# Fitting a minibinder to a PhnA family protein

The target, a PhnA family protein from the Terrabacteria group, poses a problem of mixed chemistry. Its strands and loops place charged side chains beside small nonpolar patches and exposed backbone. A binder must cover the nonpolar parts without burying polar groups that have no partner.

Target sequence: MDVRDANGNPLTDGDSVTVIKDLKVKGASGAIKQGTKVKNIRLVEGDHNIDCKVDGFGPMKLKSEFVKKL

The starting minibinder, 80 residues long: SPFEYEEEAGPNELVIVFRDEEGNVYRLRVYAESPTMKELVREWLRDQLREGGARELLRKLEARRNSPGWPKWKLERRRR

A model of the two together, with the target as the first chain:
Amino acid sequence: MDVRDANGNPLTDGDSVTVIKDLKVKGASGAIKQGTKVKNIRLVEGDHNIDCKVDGFGPMKLKSEFVKKL
Amino acid sequence: SPFEYEEEAGPNELVIVFRDEEGNVYRLRVYAESPTMKELVREWLRDQLREGGARELLRKLEARRNSPGWPKWKLERRRR
């Protein structure tokens, strides 16, 4: 599985990333803000290819195109 | 554990049963789509029930229904 961040850098399970823009979250009072750090990601098949936990939002599926590897 | 119990399910599904303060029983099935997401959801559900109780958890789940950032889920309320 070849998953790359918004800058084309390869991602692996366990990586830390930051969100590169505000991401609206249905059902939440706010967005995941640009620069939010997300630790210990897990890569999966599919459109939303990152399984993770985001503080304040809980379990989330994110797209690798919206994150940057730290 | 704030769960009444967890039912056995496939590697990509989580089934938990919990009660609210009025004694109503809820059976929640989460279609987690991966074992990693299953584990994250289990831990989050436990934390939410411990911190805010069943009614707050149900409100959060309903607010996020059909969000592409959350797994799909079904809820059954049982008579007590």

All structures here are computed models of target and binder together, and the binding outcomes are predictions drawn from them. Each candidate is compared with the parent sequence, the best design up to that point.

## A63S

Binder A63, in the second helix, rests against target G27. Is A63S predicted to weaken or strengthen the association?

It weakens it in the model. Serine keeps the contact and adds a hydrogen bond to the G27 backbone, which may not repay the cost of taking a hydroxyl out of water.

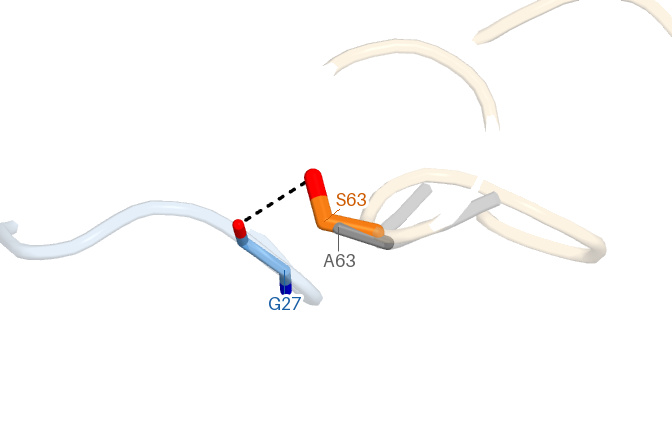
A63S beside target G27, with the old side chain gray, the new one orange and target residues blue. The close-ups each come from a single predicted structure, whose polar contacts are dashed; some don't hold up in repeat predictions, and the text doesn't count them.

## R64D

Binder R64, also in the second helix, hydrogen-bonds to the backbone of target F57. Does R64D bring stronger predicted binding?

No, predicted binding is far weaker, and no reliable pose emerges. Aspartate is short and cannot donate that bond, which may explain the loss.

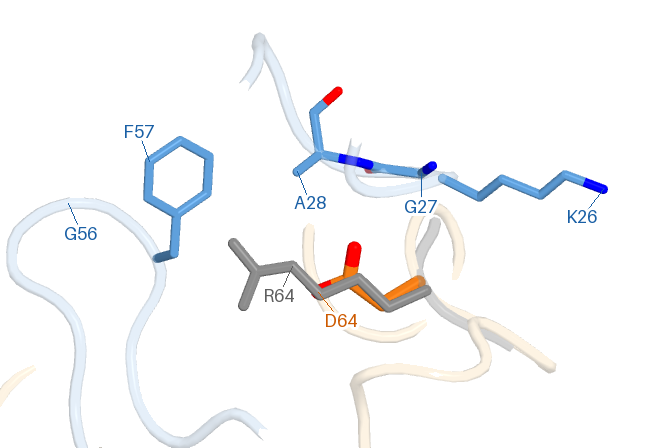
R64D near target K26, G27 and F57.

## E33Q and W44A

Binder E33, in a loop, forms a salt bridge with target K61, while W44 in the first helix covers target G58 and P59. How does a candidate with E33Q and W44A compare with the parent in predicted affinity?

It falls far short, and its placement is uncertain. Losing a charge or a broad ring could each matter, and the pair cannot separate them.

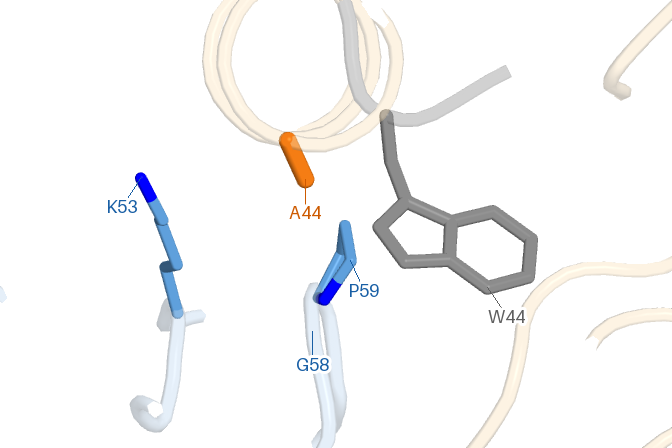
W44A near target K53, G58 and P59.

## L40Y and R64L

Binder L40, in the first helix, lies against target C52 and P59, and R64 bonds to the target F57 backbone. After L40Y and R64L, how well should the binder bind?

Probably far less well, as the model finds no convincing arrangement. Leucine cannot replace arginine's hydrogen bond, so tyrosine need not be at fault.

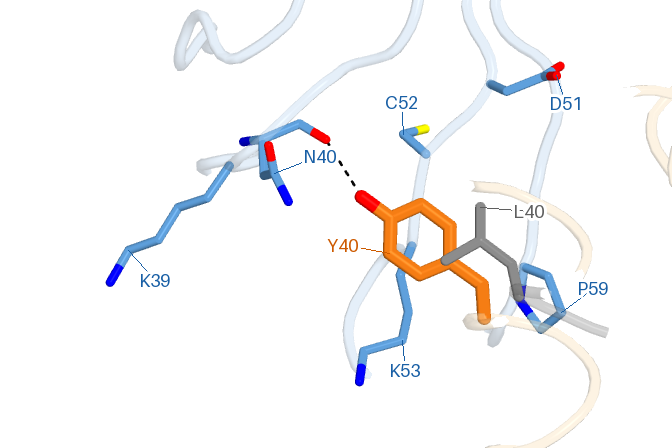
L40Y near target D51, C52, K53 and P59.

## R64S

R64S puts a small, neutral side chain in place of the arginine that reaches target F57. Gain, loss or no change in predicted binding?

A large loss, again without a dependable pose. Since serine also fares badly, aspartate's charge is unlikely to be the whole story. This parent seems to rely on arginine's reach.

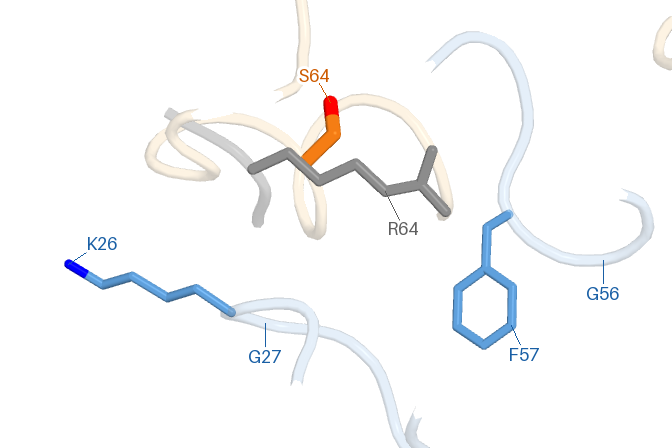
R64S near target K26, G27 and F57.

## L40H

L40H replaces the leucine on target C52 and P59 with a polar ring. Is the mutation predicted to be neutral?

No, it is detrimental in the model. Histidine touches target C52 and K53 but leaves P59, and binder E43 gains a salt bridge with K53. That bridge perhaps cannot offset the loss of nonpolar packing.

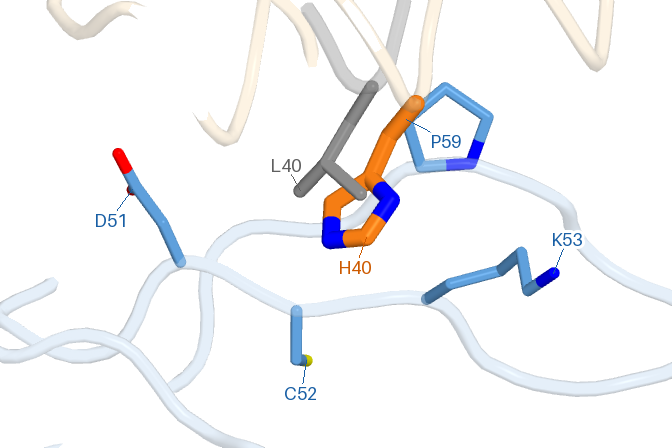
L40H beside target C52, K53 and P59.

## E33I and V41A

Binder E33 pairs with target K61, and V41 in the first helix sits on target P59. Do E33I and V41A weaken or strengthen the modelled association?

They do neither, and the parent stays. I33 has no lasting target contact, A41 only grazes P59, and binder L40 slips off it, while binder R64 gains contact with target G27. The salt bridge appears dispensable here, though the contacts do not explain why so much can be lost harmlessly.

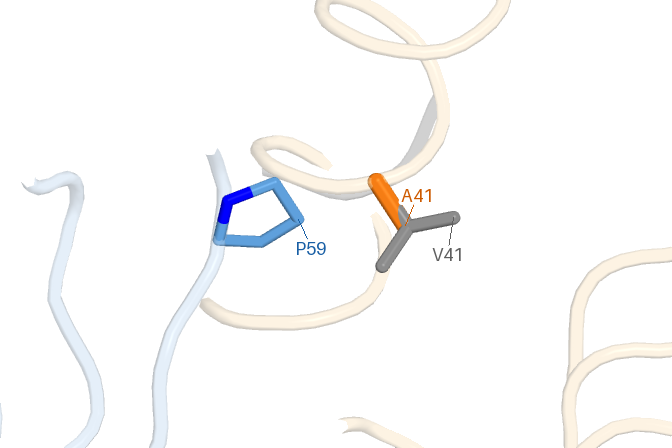
V41A beside target P59.

## W44M and N66Q

Binder W44 covers target G58 and P59, while loop residue N66 just brushes target K26. Do W44M and N66Q bring stronger predicted binding?

No, the prediction is far worse, with no trustworthy pose. Flexible methionine may be a poor substitute for a flat ring, though N66Q could contribute.

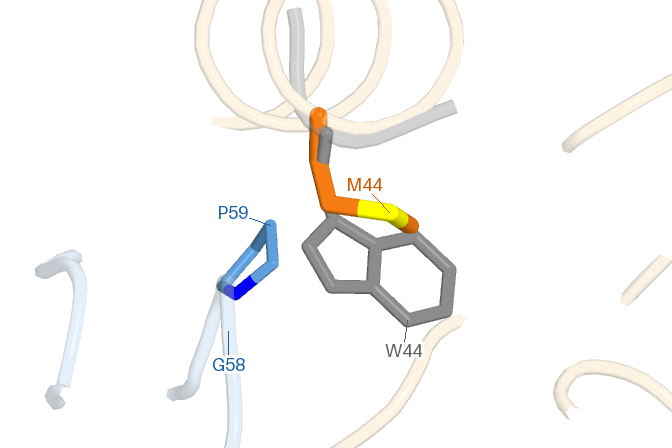
W44M near target G58 and P59.

## T36N and A63N

Binder T36, in the first helix, leans on target R42, and A63 meets target G27. How does the predicted affinity with T36N and A63N compare with the parent's?

It falls short, and the pose is in doubt. Both positions may dislike a larger polar group, but neither mutation is tested alone.

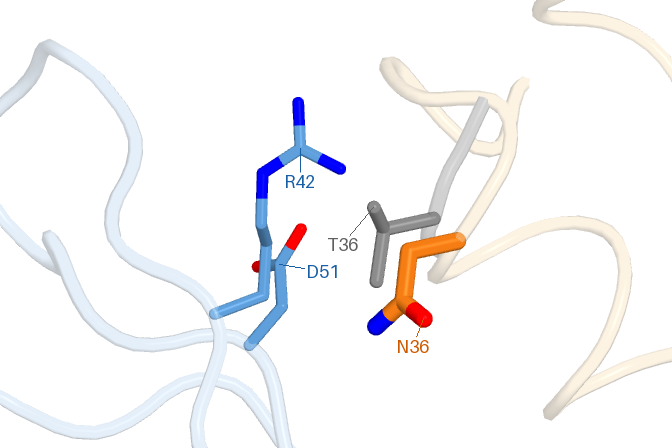
T36N near target R42 and D51.

## G69K

Binder G69, in a loop, forms a backbone-to-backbone hydrogen bond with target K61. After G69K, how well is the binder expected to bind?

Probably far better. Lysine preserves that bond and adds one to the backbone of target K24, although binder S67 loses contact with target K26. A long side chain plausibly reaches surface that glycine leaves uncovered. G69K enters the parent sequence.

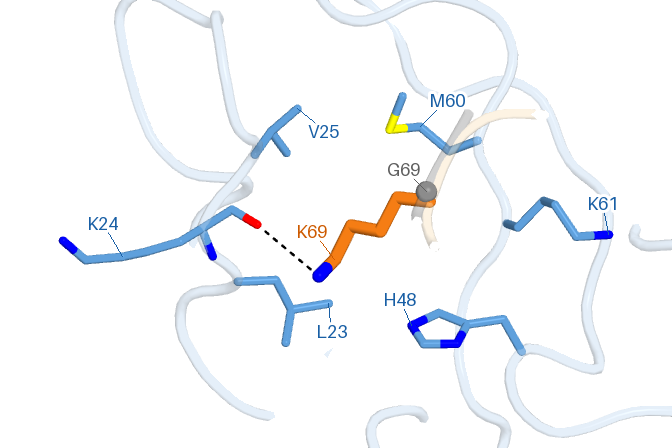
G69K among target K24, V25, M60 and K61.

## T36V

T36V swaps the hydroxyl of the threonine on target R42 for a methyl group. Is the prediction a gain, a loss or no change?

Essentially no change, so threonine stays. Valine packs against R42 too, suggesting that their shared branched shape matters more than the hydroxyl.

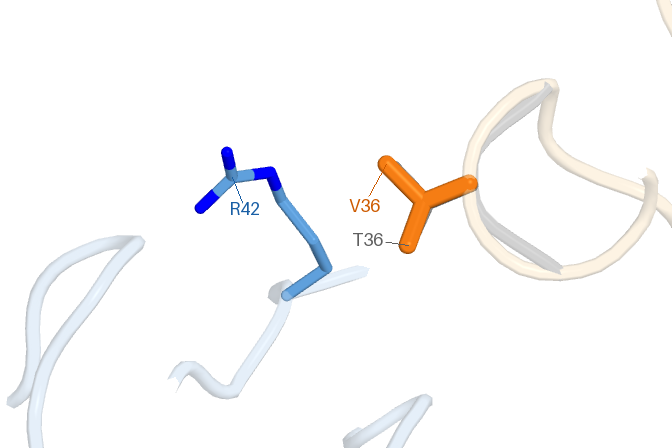
T36V beside target R42.

## R65K

Binder R65, in a loop, has hydrogen-bonded to target K26 through its own backbone. Is R65K neutral for predicted binding?

Yes, about neutral, and arginine stays. Lysine makes the same bond, as expected for a contact that does not use the side chain.

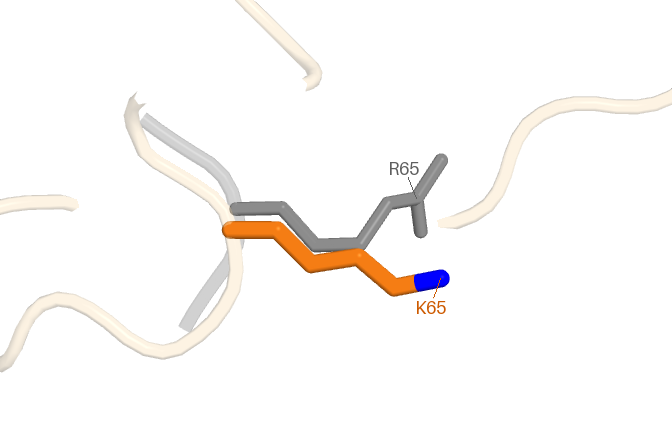
R65K, with no target residue close enough to be drawn.

## L40W

L40W puts the largest aromatic side chain where leucine meets target C52 and P59. Does it weaken or strengthen the predicted association?

It strengthens it in the model, and W40 is carried forward. Tryptophan lies against target C52 and K53, and binder E43 forms a salt bridge with K53. Histidine produced those contacts too, so tryptophan's advantage probably comes from its larger nonpolar face.

Elsewhere, binder E33 now touches target V44 and sits near the like-charged target D51. Binder S34 loses its hydrogen bond to D51, and binder A63 leaves target G27.

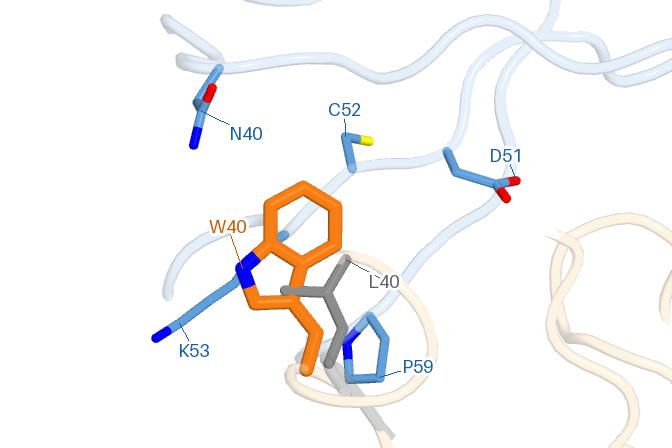
L40W beside target N40, C52, K53 and P59.

## W44Y and R64G

Binder W44 covers target G58 and P59, while R64 now only skims target K26 and F57. Do W44Y and R64G bring stronger predicted binding?

Yes, stronger binding is predicted, and both join the parent. Tyrosine keeps a ring over G58 and P59, and G64 lightly touches target K26 and G27. Binder R65 regains its backbone bond to K26, while binder K69 loses contact with target M60.

Neither mutation can be credited alone. Arginine has probably become expendable because its hydrogen bond is already gone in this parent.

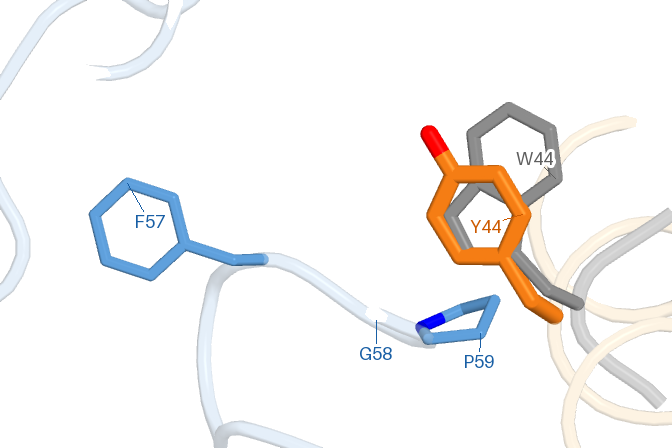
W44Y beside target F57, G58 and P59.

## E33M and E43H

Binder E33 touches target V44, lies near D51 and pairs with K61, while E43 in the first helix pairs with target K53. How does a candidate with E33M and E43H compare in predicted affinity?

It falls far short of the parent and cannot be placed reliably. Both glutamates that pair with target lysines are gone. The earlier tolerance of E33I hints that E43 matters more, but that was a different parent.

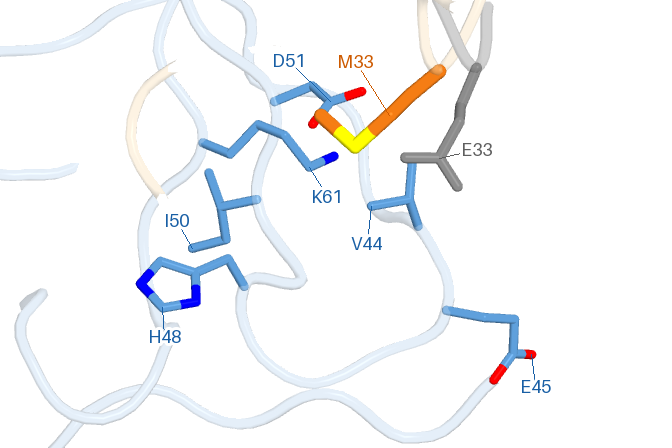
E33M laid onto the earlier design's pose, near target V44, D51 and K61.

## K69M

Binder K69 packs against target K24 and V25, bonds to the K24 backbone and keeps its own backbone bond with target K61. After K69M, how well should the binder bind?

Probably about as well, so lysine stays. Methionine touches target V25 and M60 and retains the K61 bond, while binder S67 returns to target K26. Length and packing may therefore count for more than charge here.

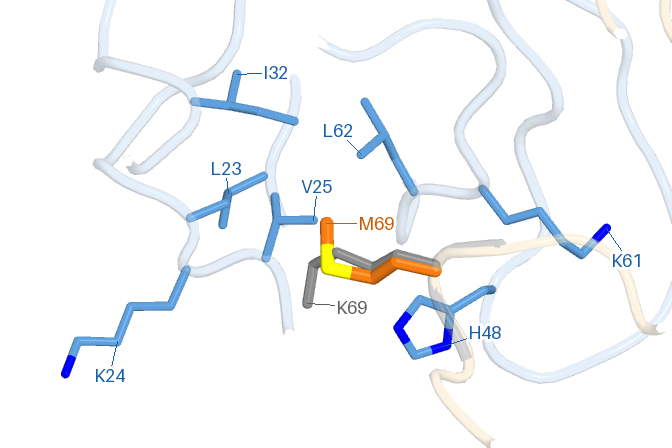
K69M among target K24, V25 and K61.

## V41Q

V41Q replaces the valine on target P59 with a longer, polar side chain. Gain, loss or no change in predicted binding?

A large loss, with no credible pose. Alanine was tolerated in an earlier pair, so the trouble is probably extra length or an amide pressed against proline's nonpolar ring.

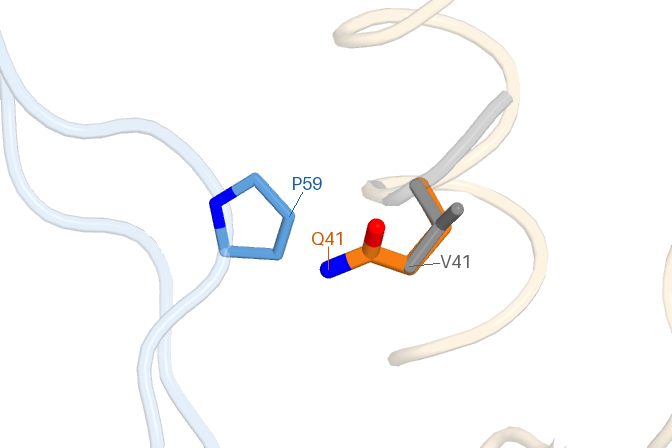
V41Q laid onto the earlier design's pose, near target P59.

## The resulting design

The best design carries L40W, W44Y, R64G and G69K. It is predicted to bind far better than the start, and its modelled interface is confident.

Its sequence: SPFEYEEEAGPNELVIVFRDEEGNVYRLRVYAESPTMKEWVREYLRDQLREGGARELLRKLEAGRNSPKWPKWKLERRRR

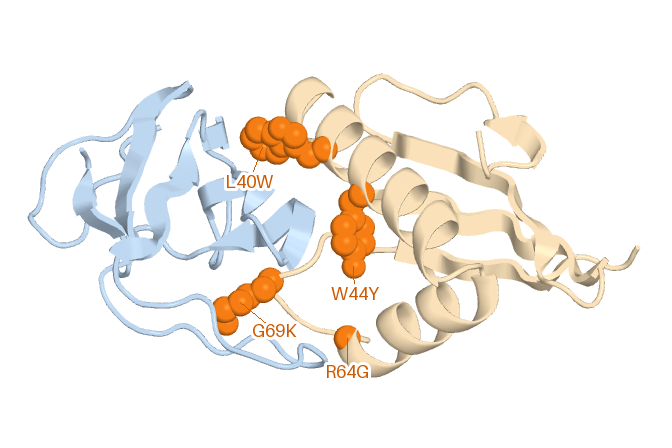
The whole final complex, with the target pale blue, the binder pale orange and side chains that differ from the start as orange spheres.

## What this target wants

The predictions favor a helix that lays nonpolar side chains across the target's strands. Binder position 40 does best with tryptophan against target N40, C52 and K53. Position 44 seems to need an aromatic ring over target G58 and P59, and position 41 a small nonpolar residue on P59. Binder M37, never varied, covers target D51 and P59, while threonine or valine at 36 suits target R42. At the edges, binder E43 and E33 pair with target K53 and K61, and removing both is disfavored.

The binder's later loop supplies backbone bonds from position 65 to target K26 and from 69 to target K61, with binder P68 on target H48 and binder W70 on P59. The models favor a long side chain at 69, either lysine or methionine.

They disfavor glutamine at binder position 41, histidine at 40 and small polar replacements at 63. They also argue for keeping binder R64 as long as it bonds to the target F57 backbone, though glycine is accepted once that bond is gone.